Biochemist: The target is an Actinomycetes protein annotated as "polyketide cyclase / dehydrase and lipid transport", possibly one domain of it.

Target sequence: MAVGPRVVFVRFQSADSPKLTPWIAHVSRVVGRTARATVPVVGDSRIVWQLVSANNRELARSVDVYGTFESATAGAQHVVDSSADSVIEQVSESGRGVYGWFTTVDGVPVMTCARWYVTDRDRRHSIEIARKAIVSATLHTGARLNLPALMGGDLGRQR

Starting minibinder: MVTKKEMLEVLKKIDLKKIKPNDSYKIKLKGETYYLVRELDKTFWVYDKDGYPFLGSMPISKLKV

Predicted complex (target, then binder):
Amino acid sequence: MAVGPRVVFVRFQSADSPKLTPWIAHVSRVVGRTARATVPVVGDSRIVWQLVSANNRELARSVDVYGTFESATAGAQHVVDSSADSVIEQVSESGRGVYGWFTTVDGVPVMTCARWYVTDRDRRHSIEIARKAIVSATLHTGARLNLPALMGGDLGRQR
Amino acid sequence: MVTKKEMLEVLKKIDLKKIKPNDSYKIKLKGETYYLVRELDKTFWVYDKDGYPFLGSMPISKLKV
């Protein structure tokens, strides 16, 4: 049975996680301003969310980095609940030949494309899919993802 | 600077099946930082330090080990 679209939460135990660093860089570039990488948090844990298709493709990702699972859940629910009133902003970096998009609610960026696209057609397709998914997305609040502060050293040593 | 061929040679030395879906691995090559990411759909991508795609899944899947 295919799983429907969903919101998945990702927790990082370190601000320098090899998934979080490029995540923040991507979001900052897409929305065209310095993303606030930090909400004040106790310790080094940070939480983000991803909109995921039934086929396990990342469709979009949160702009904010949250300090608690509760605030991340509330943030994701706000985006789902506000999707009818949201606005898509398209962005391009012509020098790099890449196309992106992000969503605002009341002028505040809340969600970005999962990655840069190399054609406008792929961007338009990704927008269409994300719009349909966010309307019916369920929050995957029962799952905790332990993700990767610890991977890089062991795998890099074979180099 | 770093070419896609050079990156593919580095990737041949990594045990890709030990990287879990939605997980990532930092690569330094010729003084530049890249990130090897296994996406939720289990495909692999390499992103540069600024989050732009450097290698997509199709070239990486040719490594098949």

Structural biologist: All structures and effects on binding here are computed predictions, not laboratory measurements.

Biochemist: What does Tyr25→Phe/Gly51→Gln do to the binder?

Structural biologist: It ranks far lower than the start, which remains the working design. Tyr25, on the first strand, rests against target Met151, Gly152 and Leu155, while loop residue Gly51 grazes target Pro22, Ala25, His26 and Trp116. Glutamine may not fit there, but the variant has no reliable placement, and the two effects can't be separated.

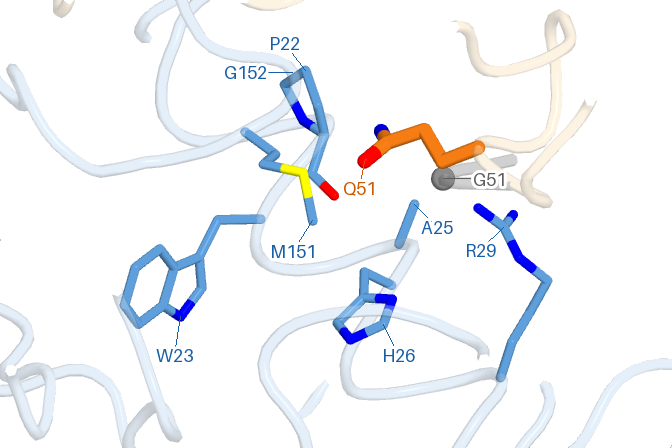
Gly51→Gln near target Pro22, Ala25 and His26, with the old residue gray, the new one orange and the target's residues blue. In every panel, a dashed line is a polar contact in that particular model; the description keeps to bonds found in a majority of the models.

Biochemist: And Asn22→Trp/Gly51→Trp?

Structural biologist: Predicted affinity falls sharply. Asn22, on the first strand, hydrogen-bonds to target Lys19 and Gln50. Tryptophan probably can't reproduce that small amide's bonds, and another at position 51 could crowd the interface. Either might be responsible.

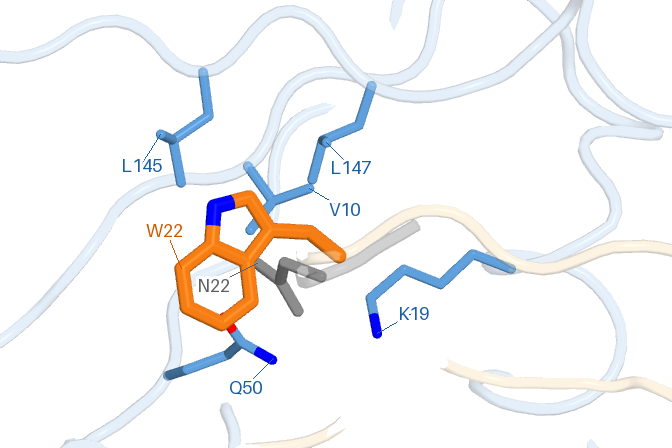
Asn22→Trp overlaid on the earlier pose, near target Lys19 and Gln50.

Biochemist: How does Val37→Ile fare?

Structural biologist: The calculation strongly disfavors it. Val37, on the second strand, only brushes target Lys19. An extra carbon might disturb local packing, but so light a contact doesn't explain the drop.

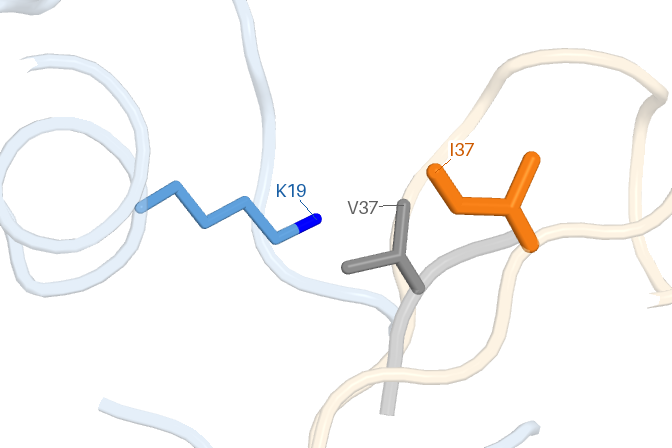
Val37→Ile beside target Lys19.

Biochemist: What about Asp23→Phe?

Structural biologist: It ranks much lower. Asp23 sits on the first strand, just reaching target Pro148. A large aromatic ring may be hard to accommodate beside that target loop, though the variant's own contacts are uncertain.

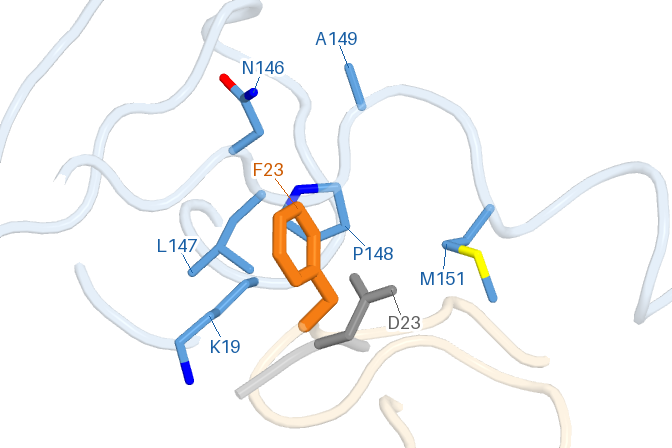
Asp23→Phe superimposed on the earlier pose, near target Pro148 and Ala149.

Biochemist: What happens with Ile14→Ala/Asp41→His?

Structural biologist: Predicted affinity falls steeply. Both are loop positions. Ile14 has no persistent target contact, while Asp41 lies against target Asn56 and shares a backbone hydrogen bond with it. Histidine could distort that pairing, or alanine could loosen the binder's own packing.

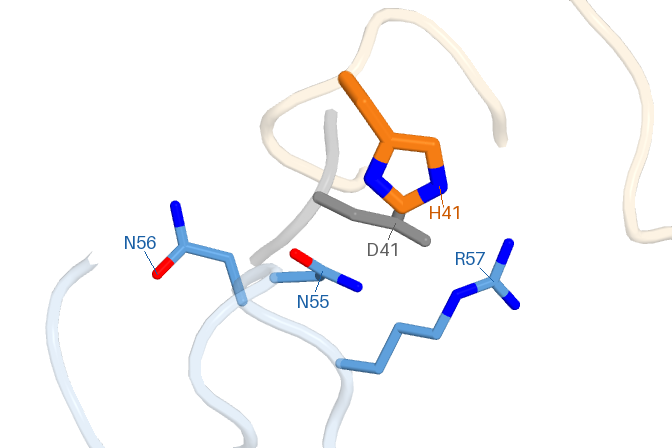
Asp41→His laid over the earlier pose, near target Asn56 and Arg57.

Biochemist: And Ile19→Glu/Pro53→Ser?

Structural biologist: That pair is heavily disfavored. Loop residues Ile19 and Pro53 lean on target Leu155 and Trp116, respectively. Both mutations put polar groups where nonpolar surfaces meet, a plausible cost that I can't assign to either alone.

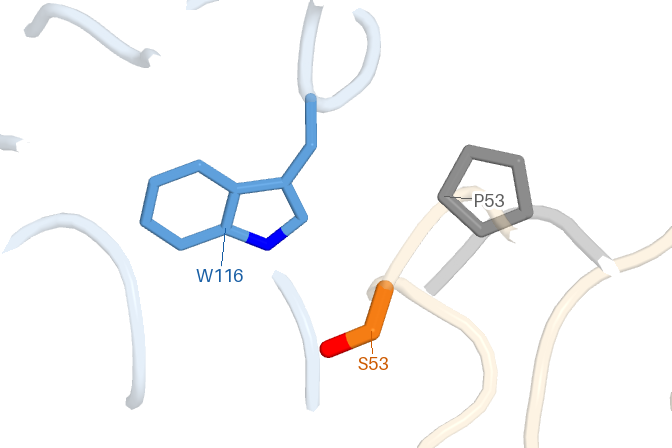
Pro53→Ser overlaid on the earlier pose, beside target Trp116.

Biochemist: Where does Asp23→Val/Tyr47→Gly rank?

Structural biologist: Far lower than the working design. Tyr47, on the third strand, hydrogen-bonds to target Arg115. Glycine removes that side chain and tends to destabilize strands. Valine also changes the residue next to target Pro148, so both could contribute.

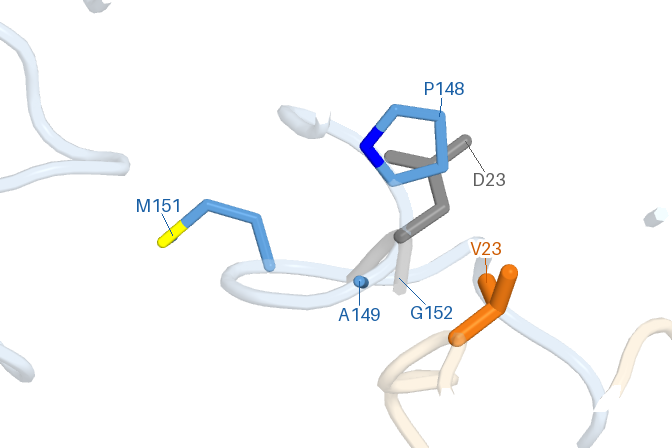
Asp23→Val near target Pro148, Ala149 and Met151.

Biochemist: What comes of Ser24→Asn/Tyr35→Phe?

Structural biologist: A large fall in predicted affinity. Ser24, on the first strand, hydrogen-bonds to the backbone of target Pro18 and Lys19. Tyr35, on the second, covers target Pro18, Thr21 and Pro22. Asparagine may be too bulky so near the target's backbone, or the tyrosine hydroxyl may matter.

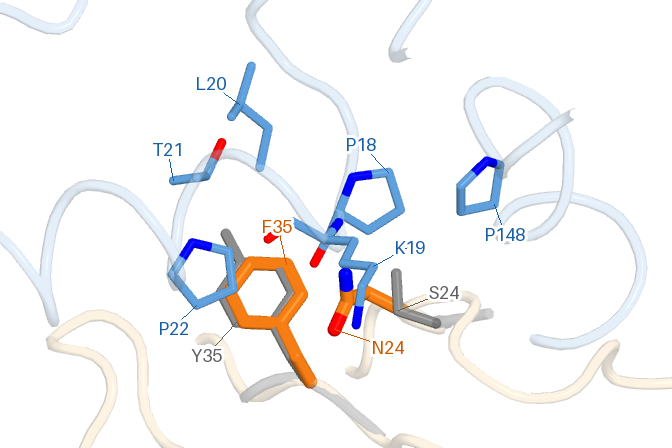
Ser24→Asn/Tyr35→Phe superimposed on the earlier pose, near target Pro18, Lys19, Thr21 and Pro22.

Biochemist: How about Gly51→His on its own?

Structural biologist: It ranks far lower, this time isolating position 51. Glycine lies close to the target helix carrying Pro22, Ala25 and His26. Since the glutamine and tryptophan variants also drop, I infer there is little room for a side chain.

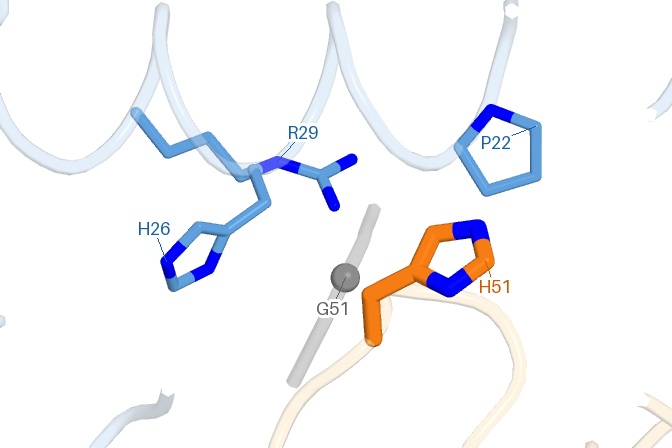
Gly51→His near target Pro22, His26 and Arg29.

Biochemist: And Pro53→Leu?

Structural biologist: The calculation disfavors it by a wide margin. Leucine is nonpolar too, so hydrophobicity alone seems insufficient against target Trp116. Proline's ring probably both fits the indole surface and holds the binder's loop in shape.

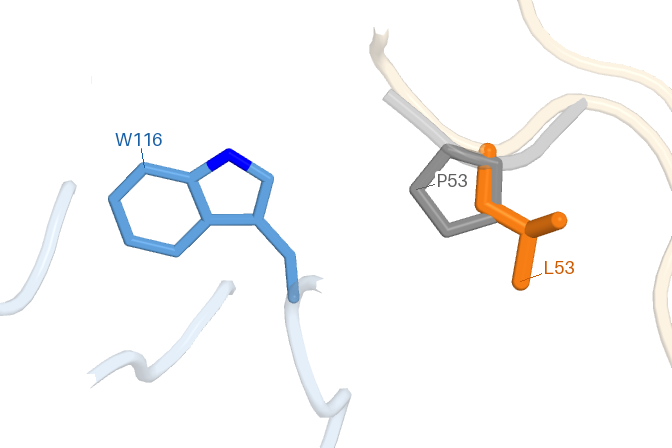
Pro53→Leu laid over the earlier pose, beside target Trp116.

Biochemist: What does Tyr35→Leu/Pro53→Tyr give?

Structural biologist: Predicted affinity falls a long way. The binder loses both the flat ring over target Pro18 and Pro22 and the proline against target Trp116. That fits a need for Pro53, but leaves the effect of Leu35 unresolved.

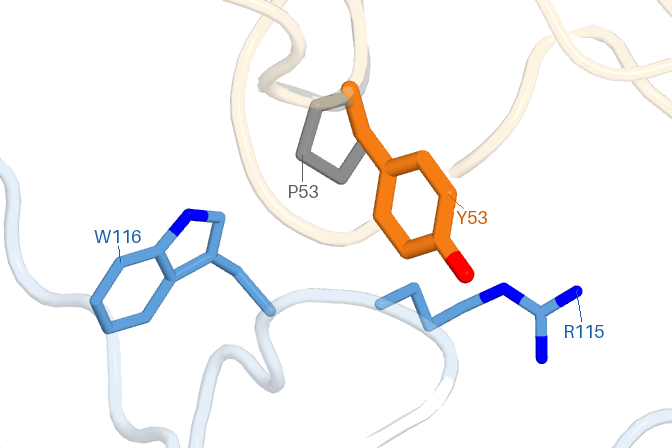
Pro53→Tyr overlaid on the earlier pose, near target Arg115 and Trp116.

Biochemist: How does Asp15→Tyr/Asp50→Ile compare?

Structural biologist: It ranks much lower. Of these loop residues, Asp15 makes no lasting target contact, whereas Asp50 forms a salt bridge with target Arg29. Isoleucine can't pair with that charge, which is a likely cost, though Tyr15 may contribute.

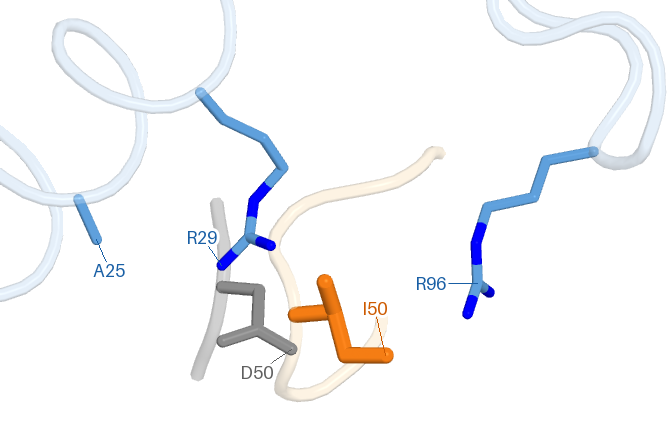
Asp50→Ile near target Ala25, Arg29 and Arg96.

Biochemist: What about Lys13→Tyr/Pro21→Val?

Structural biologist: It is disfavored, though less severely. Lys13, in the first helix, skims target Gln158, and loop residue Pro21 skims target Leu147. These marginal contacts don't explain the result, and the variant can't be placed with confidence.

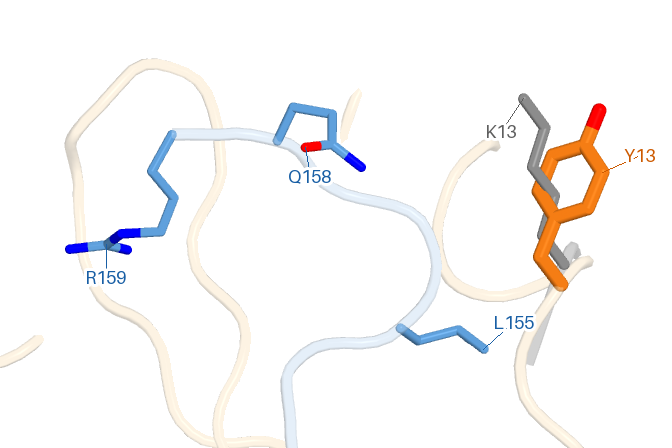
Lys13→Tyr near target Leu155, Gln158 and Arg159.

Biochemist: And Ile14→Leu/Lys62→Glu?

Structural biologist: It ranks higher and becomes the working design. Neither loop position has a consistent target contact beforehand. Afterwards Leu14 just reaches target Met151, while Glu62 still has none. Leucine's different branching may suit that flexible, nonpolar side chain, or the charge reversal may help indirectly. The contacts don't settle it.

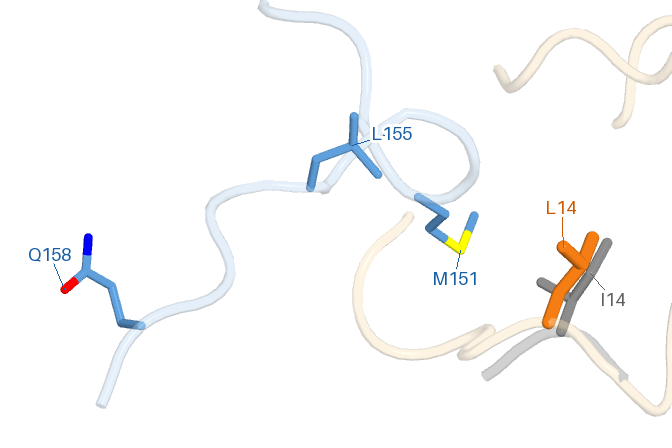
Ile14→Leu near target Met151, Leu155 and Gln158.

Biochemist: From there, what does Ile19→Thr/Asp50→Arg do?

Structural biologist: Predicted affinity falls sharply, so neither mutation is kept. In the working design, Ile19 now rests on target Met151, and Asp50 only lightly contacts target Ala25, His26, Arg29 and Arg96. Threonine offers less nonpolar surface, and Arg50 could be repelled by the target's arginines.

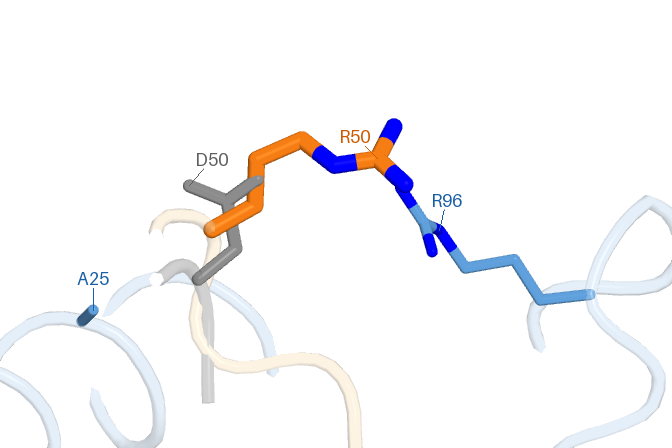
Asp50→Arg superimposed on the earlier pose, near target Ala25 and Arg96.

Biochemist: How does Ser24→Ala fare?

Structural biologist: The calculation favors it, and it is carried forward. Going in, Ser24 sits against target Pro18 and Lys19 without the hydrogen bonds seen at the start, and alanine keeps that packing. Dropping an unpaired hydroxyl may make burial easier, and a preference for small size would also fit the asparagine variant.

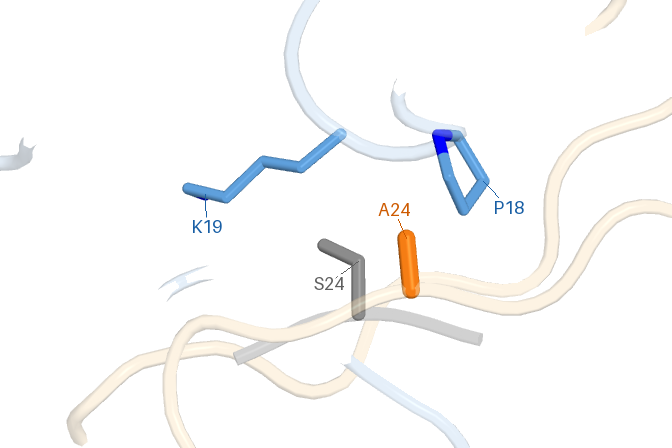
Ser24→Ala beside target Pro18 and Lys19.

Biochemist: What happens with Ile19→Met/Tyr25→Phe?

Structural biologist: Predicted affinity rises, and both are kept. Beforehand, Ile19 and Tyr25 both contact target Leu155. The binder now shifts, with Met19 against target Ala149 and Met151, and Phe25 against that same methionine.

Binder Asn22 gains a backbone hydrogen bond with target Asn146, Asp23 settles against target Ala149, and Ala24 bonds to that alanine backbone to backbone. Meanwhile, binder Leu40 and Asp41 lose their packing against target Asn56. Flexible methionine and a less polar ring may let the first strand fit the target loop more closely, but neither earns the credit alone.

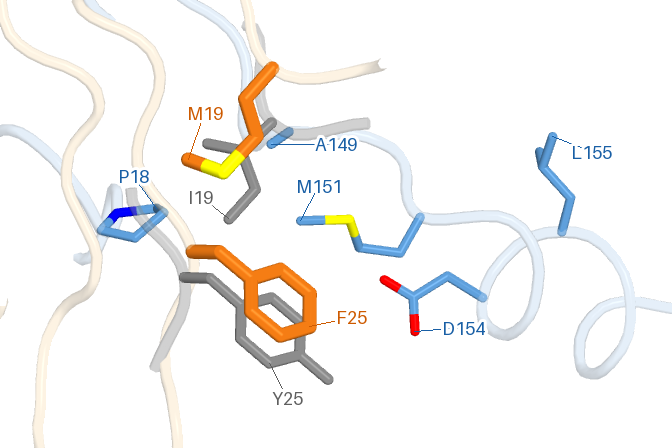
Ile19→Met/Tyr25→Phe near target Ala149, Met151 and Leu155.

Biochemist: Which design is best overall?

Structural biologist: The one carrying Ile14→Leu/Ile19→Met/Ser24→Ala/Tyr25→Phe/Lys62→Glu. It ranks far higher than the start, and its interface is predicted with confidence.

Its sequence: MVTKKEMLEVLKKLDLKKMKPNDAFKIKLKGETYYLVRELDKTFWVYDKDGYPFLGSMPISELKV

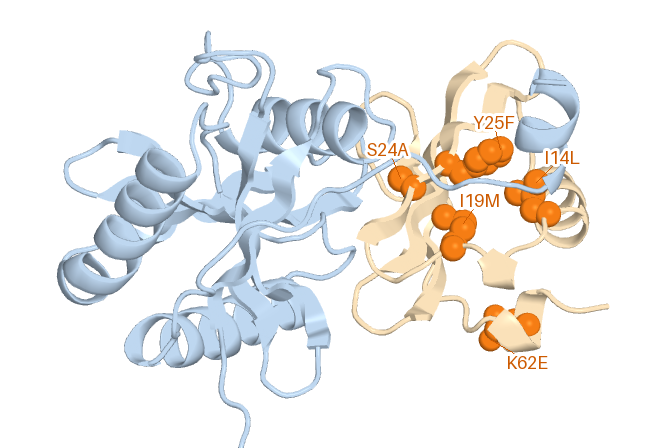
The whole final complex, with the target pale blue, the binder pale orange and side chains that differ from the start as orange spheres.

Biochemist: So what does this target want from a binder?

Structural biologist: The predictions favor nonpolar side chains at binder positions 19 and 25, here methionine and phenylalanine together, against the target's Ala149–Met151 stretch. They favor a small alanine at 24, between that loop and target Pro18 and Lys19. Nearby, binder Asn22 supplies hydrogen bonds to target Lys19 and Gln50, and Tyr35 lays a ring over target Pro18 and Pro22.

In the binder's loop after the third strand, they favor Gly51 beside the target helix and Pro53 on target Trp116. Between them, Tyr52 contacts target Arg29, Arg96, Val98 and Trp116 and hydrogen-bonds to target Glu93, though no variant tests it.

Acidic partners appear to suit the target's arginines: binder Glu39, Asp41 and Asp50 pair with target Arg115, Arg57 and Arg29, respectively. Binder Trp45 and Tyr47 also engage target Arg115, and Leu40 rests on target Val52 and Glu58.

The clearest things to avoid, from single mutations, are added bulk at 23, 37 or 51 and replacing Pro53. Paired mutations argue less directly against polar residues at 19, larger ones at 22 or 24, and losing Tyr35, Asp41, Tyr47 or Asp50.